The target is a bacterial ABC transporter substrate-binding protein.

Target sequence: MSDFKFDTQGFSRRGLLKATGYGSLAALAASAMGPMSFAFAAGKPIKTVREGYLTAACLGDMPLGALREGVPVGTDLELLKIIADRLELKLDVLTMGFPAVVEAVRSGRADWFGGNFAWNPMRSKILLLTDPVFYTGAYVIMRDSEPFDTAITVNDVKGRTIGAITGYFTIPDMKKIDGVKEVKLYDNTDSCLRDVRAGRLDFAVLDAPTIDYMILQDPSLKLKQIPMSYDEKFPSLTAKFEAIWGVHPQHQDLFDGINQGLRWLKATDQIKPVLAKYGIKNPDYLVPPTKDPRIGVDRDEQGNLIGPFKHQPRDFSQAFA

Starting minibinder sequence: MLIEKILLFIFEKKDEEAKKYYKELKEIVGEEEAVKMLLYAISSPMGFITGVSKEEIKKVLNI

All structures and changes in binding described here are computed predictions, not measurements.

## Variant 1: positions 43 and 50

Changing binder serine 43 to asparagine and threonine 50 to glutamate is predicted to be beneficial. Thr50, in the loop after the third helix, hydrogen-bonds to target Arg123. Glu50 makes this a salt bridge and stays against target Val102, though it leaves Ile126. Asn43, like the serine, only grazes the target near Phe98. Charge pairing is the likelier explanation, but neither substitution is tested alone. This variant becomes the incumbent, the design to beat.

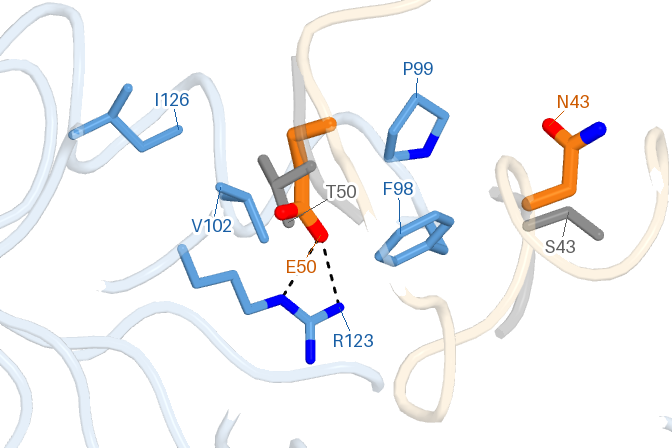
Threonine 50 to glutamate and serine 43 to asparagine near target Phe98, Val102 and Arg123, with old side chains gray, new ones orange and target residues blue. Only one of the repeated predictions is pictured each time, with dashes for its possible hydrogen bonds; some don't hold up in repeat predictions, and the text doesn't count them.

## Variant 2: positions 11, 29 and 48

Together, phenylalanine 11 to methionine, valine 29 to tryptophan and phenylalanine 48 to asparagine are predicted to be strongly deleterious. In the incumbent, Phe11 touches target Met122, Val29 meets target Pro172 and Lys175, and Phe48 rests against target Phe169. The variant cannot be placed reliably, so its contacts are unknown. Tryptophan may be too bulky for valine's place, but any of the substitutions could be responsible. None is kept.

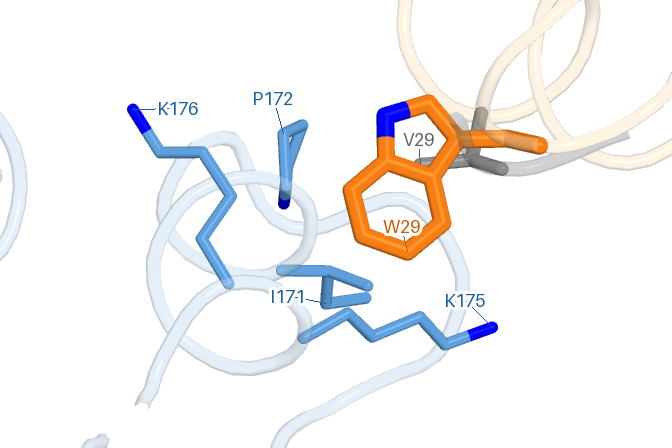
Valine 29 to tryptophan near target Ile171, Pro172, Lys175 and Lys176.

## Variant 3: position 33

On its own, glutamate 33 to glutamine is predicted to be deleterious. From the third helix, Glu33 hydrogen-bonds to target Thr166 and the backbone of Gly167. Gln33 keeps the backbone bond but loses the bond to Thr166 and the contact with target Leu185. The side chains are similar in size, which suggests that the carboxylate, a stronger hydrogen-bond acceptor than the amide, matters here. Glu33 stays.

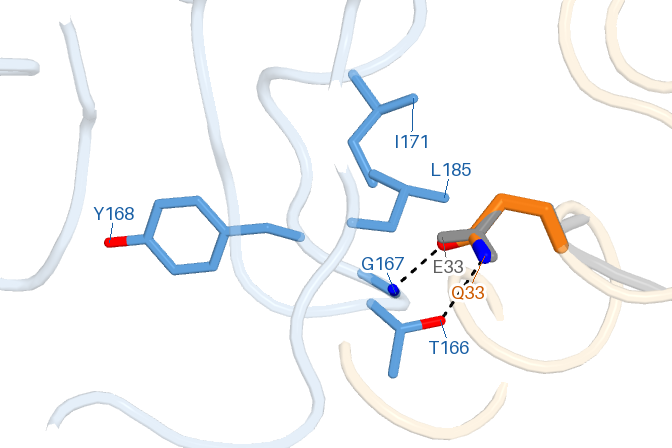
Glutamate 33 to glutamine beside target Thr166, Gly167 and Leu185.

## Variant 4: positions 36, 43 and 50

The combination of lysine 36 to tyrosine, asparagine 43 to isoleucine and glutamate 50 to tryptophan is predicted to be deleterious. Trp50 spreads across target Val102, Arg106 and Ile126 but cannot form the salt bridge with Arg123. Tyr36 adds contact with target Gly167, while nearby binder Glu33 loses its hold on target Thr166 and Leu185. Ile43 remains peripheral. The added nonpolar surface apparently fails to repay the lost polar interactions, and the incumbent stands.

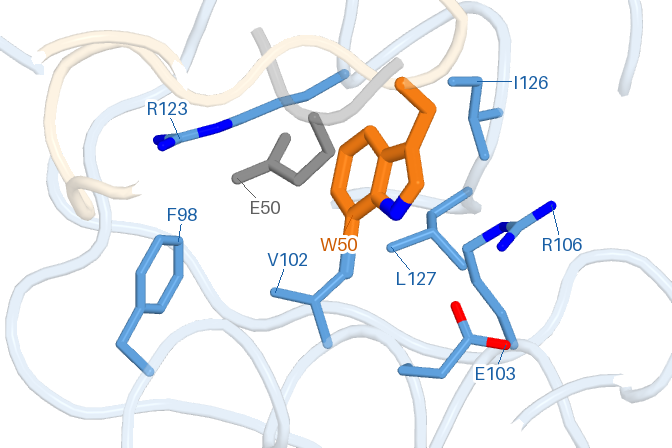
Glutamate 50 to tryptophan among target Val102, Arg106, Arg123 and Ile126.

## Variant 5: position 37

Replacing methionine 37 with serine is predicted to be beneficial. Met37, in the third helix, lies across target Gly167, Phe169 and Pro172. Ser37 touches only Gly167 and hydrogen-bonds to its backbone, while binder Ile3 gains contact with target Phe169 and binder Val29 with target Ile171. A small polar side chain may suit this exposed backbone and let neighbors settle closer. Ser37 is carried forward.

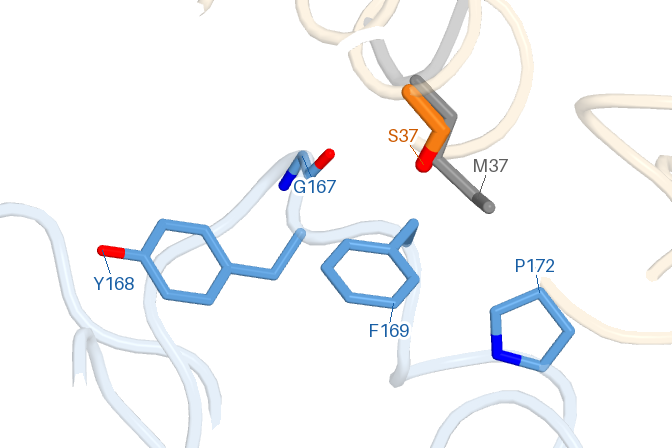
Methionine 37 to serine beside target Gly167, Phe169 and Pro172.

## Variant 6: position 4

A neutral outcome is predicted for glutamate 4 to tyrosine. Glu4, in the first helix, only brushes target Pro121, and Tyr4 finds no lasting partner. Binder Val29 slips away from target Ile171 without evident cost. An aromatic ring seems to offer little where it has no surface to cover, and the incumbent is unchanged.

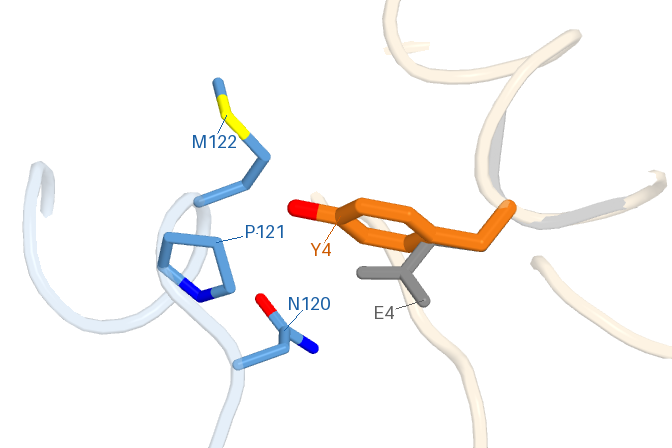
Glutamate 4 to tyrosine near target Asn120, Pro121 and Met122.

## Variant 7: positions 12 and 49

Glutamate 12 to aspartate, paired with isoleucine 49 to leucine, is predicted to be neutral. Asp12 forms a salt bridge with target Lys125, which Glu12 makes in the starting design but not in the incumbent. In the loop, Leu49 touches target Phe98, whereas Ile49 touches Met122. A salt bridge that comes and goes may be worth little, and the nonpolar contacts may be an even trade. Neither substitution is adopted.

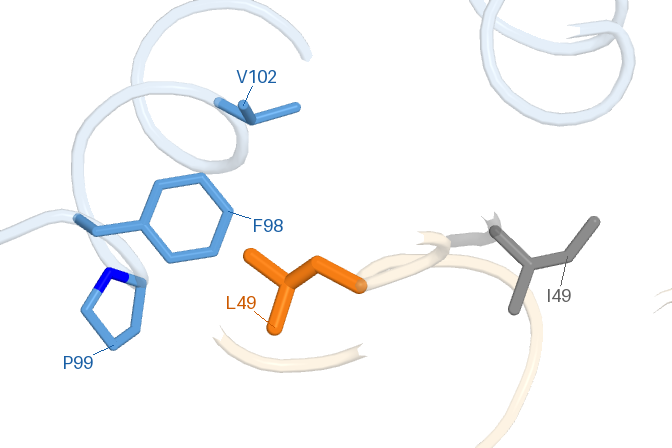
Isoleucine 49 to leucine near target Phe98, Pro99 and Val102, with the old binder laid onto the new pose.

## Variant 8: positions 45, 46 and 48

Changing proline 45 to threonine, methionine 46 to isoleucine and phenylalanine 48 to glycine is predicted to be beneficial. Thr45 preserves the loop's backbone hydrogen bonds to target Ala118 and Arg123, trades contact with Leu59 for Phe98, and adds a bond to the backbone of Asn116, which proline has no donor to make. Ile46 keeps target Ala118 and Phe241 and also reaches Phe169, which binder Phe48 formerly touched.

Gly48 retains the backbone bond to target Asn120, although binder Gly47 loses its own, and binder Glu12 regains target Lys125. The ring at 48 is evidently dispensable in this setting, but the gain cannot be assigned to one substitution. All three enter the incumbent.

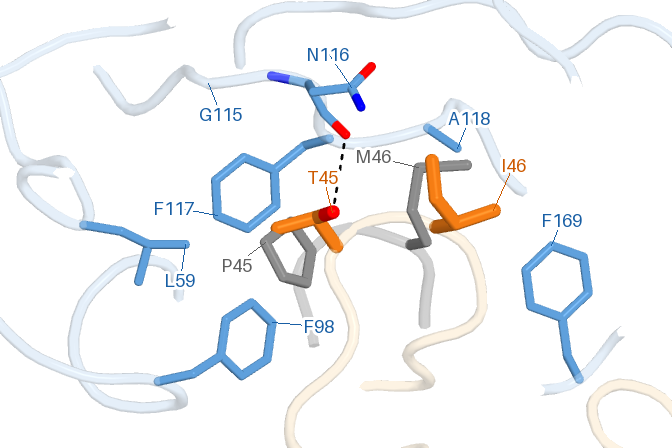
Proline 45 to threonine and methionine 46 to isoleucine near target Phe98, Asn116, Ala118 and Phe169.

## Variant 9: position 47

For glycine 47 to valine, the predicted effect is beneficial. Gly47 has no persistent target contact in the incumbent, whereas Val47 rests against target Phe169. Covering more of that ring, and perhaps stiffening the loop, plausibly outweighs binder Glu50 losing touch with target Ile126. Val47 is kept.

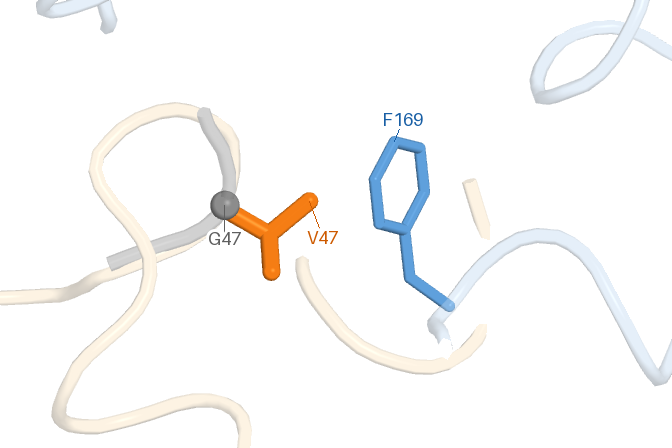
Glycine 47 to valine beside target Phe169.

## Variant 10: positions 45 and 46

Introducing threonine 45 to proline and isoleucine 46 to proline is predicted to be deleterious. Pro45 still meets target Phe98 and Phe117, but the hydrogen bonds to the backbones of Asn116 and Ala118 disappear. Pro46 gives up isoleucine's close fit against target Ala118, Phe169 and Phe241. Pro45 makes the Ala118 bond in the starting design, so the adjacent prolines may be distorting the loop. Small gains elsewhere do not compensate, and the incumbent remains.

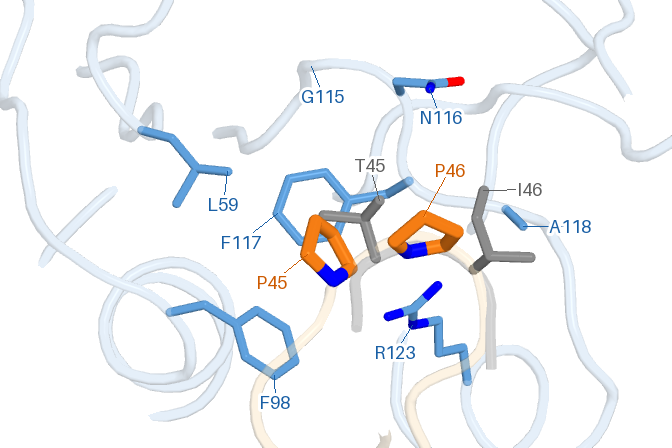
Threonine 45 to proline and isoleucine 46 to proline near target Asn116, Phe117 and Ala118.

## Variant 11: position 4

Substituting glutamate 4 to leucine is predicted to be neutral. Glu4 skims target Asn120 and Pro121, and Leu4 makes no consistent contact, though binder Glu50 recovers target Ile126. As with tyrosine, the position appears too peripheral for extra hydrophobicity to count. Glu4 is retained.

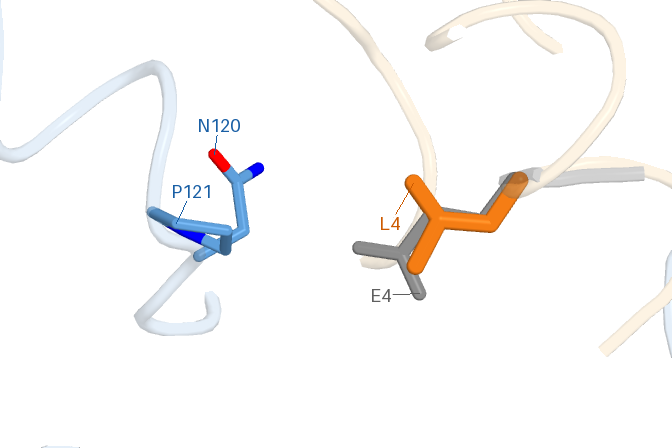
Glutamate 4 to leucine near target Asn120 and Pro121.

## Variant 12: position 49

Isoleucine 49 to valine leaves predicted binding essentially unchanged. Both branched side chains lie against target Met122, so isoleucine's extra carbon seems to contribute little. The incumbent keeps Ile49.

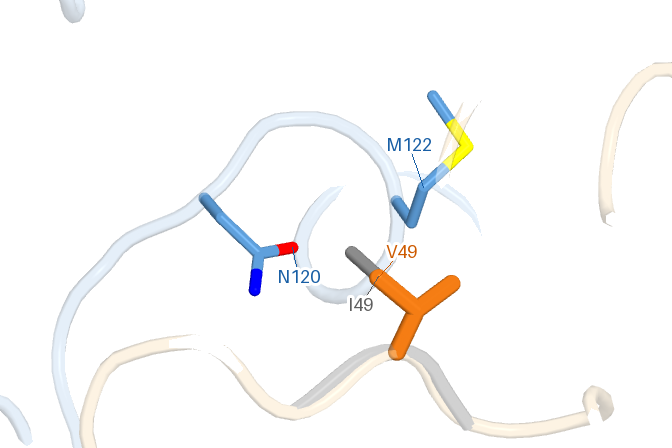
Isoleucine 49 to valine near target Asn120 and Met122.

## Variant 13: positions 8, 45 and 46

The predicted result of leucine 8 to valine, threonine 45 to lysine and isoleucine 46 to valine is neutral. Val8 still touches target Met122, and Val46 keeps all of isoleucine's partners. Lys45 preserves the backbone bonds to target Ala118 and Arg123, hydrogen-bonds to the backbone of Gly115 instead of Asn116, and forms a salt bridge with Asp61. The cost of stripping water from those charges, or the smaller valines, might cancel the gain. The incumbent stands.

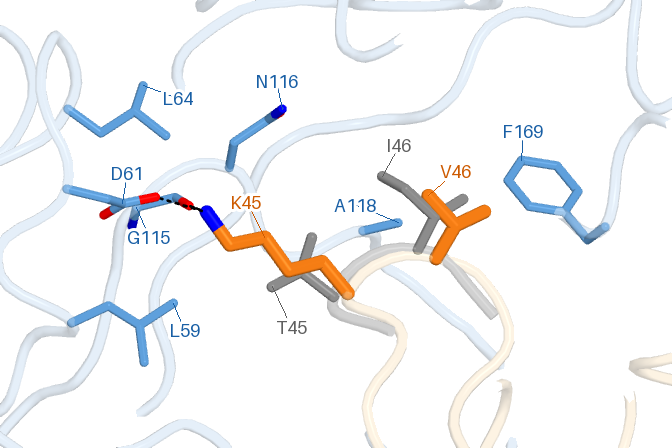
Threonine 45 to lysine and isoleucine 46 to valine near target Asp61, Gly115, Ala118 and Phe169.

## Variant 14: positions 3, 37 and 40

Taken together, isoleucine 3 to valine, serine 37 to glutamate and tyrosine 40 to arginine are predicted to be neutral. Val3 keeps target Phe169 but loses Pro172. Glu37 reaches beyond target Gly167 to Tyr168 and Pro172, so this position can accommodate a longer polar side chain. Arg40 hydrogen-bonds to the backbone of target Thr166, whereas Tyr40 only grazes the neighboring residues. Gains and losses may balance, and nothing is carried forward.

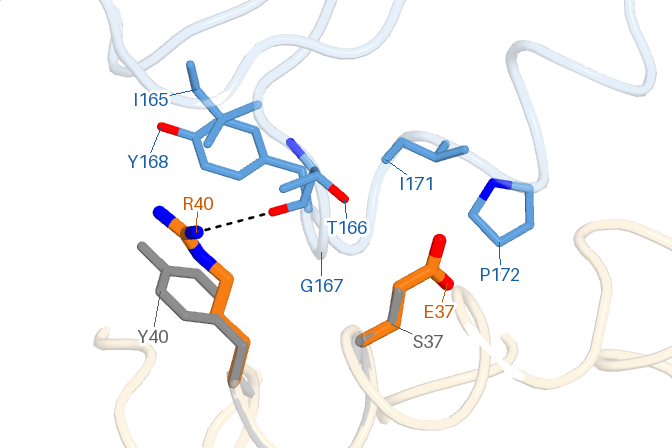
Serine 37 to glutamate and tyrosine 40 to arginine beside target Thr166, Gly167, Tyr168 and Pro172.

## Variant 15: position 11

Exchanging phenylalanine 11 for tryptophan is predicted to be neutral. Either ring, projecting from the first helix, leans on target Met122. The larger one finds no additional partner, which probably explains the lack of gain. Phe11 stays in the incumbent.

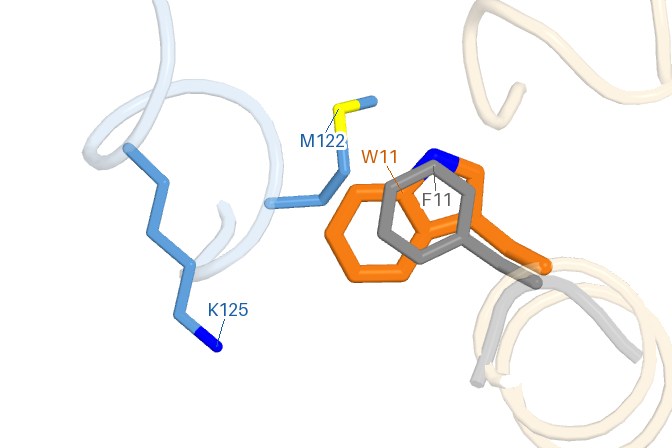
Phenylalanine 11 to tryptophan near target Met122 and Lys125.

## Variant 16: positions 2, 11 and 40

Combining leucine 2 to isoleucine, phenylalanine 11 to tyrosine and tyrosine 40 to lysine is predicted to be beneficial. Ile2 reaches target Pro172, where Leu2 has no stable contact, and Tyr11 stays on target Met122. Lys40 replaces tyrosine's glancing contact with a hydrogen bond to the backbone of target Thr166 and a closer fit against Gly167. Arg40 makes a similar bond in a neutral variant, so that bond cannot be credited by itself. All three substitutions are kept.

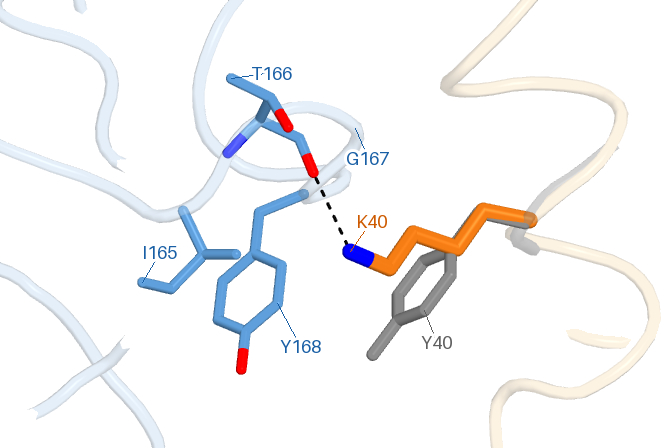
Tyrosine 40 to lysine beside target Thr166, Gly167 and Tyr168.

## The resulting design

Variant 16 is the best design overall, with a confidently modelled interface and predicted binding far better than that of the starting design.

Final sequence: MIIEKILLFIYEKKDEEAKKYYKELKEIVGEEEAVKSLLKAINSTIVGIEGVSKEEIKKVLNI

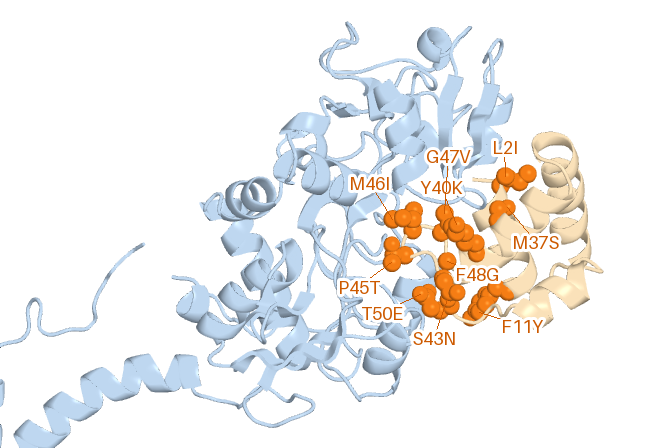
The whole final complex, with the target pale blue, the binder pale orange and side chains that differ from the start as orange spheres.

## What the target wants

The predictions favor a binder loop, residues 45 to 50, whose backbone hydrogen-bonds to target Ala118, Asn120 and Arg123. Its preferred side chains are a hydrogen-bond donor at 45, branched nonpolar residues at 46 and 47 against target Phe169, and glutamate at 50 to pair with target Arg123. Glycine suffices at 48.

Along the third helix, the predictions favor polar groups facing target Thr166 and Gly167: glutamate at 33, serine rather than methionine at 37 and, less certainly, lysines at 36 and 40. Nonpolar contacts complete the interface, with binder residues 2, 3, 25, 28 and 29 around target Pro172, and 8, 11 and 49 tolerating conservative changes against target Met122.

The predictions argue against glutamine at 33 and consecutive prolines at 45 and 46. Tryptophan at 29 or 50 is also suspect, although each is seen only alongside other substitutions. Extra hydrophobicity at 4 and a larger ring at 11 bring no predicted benefit.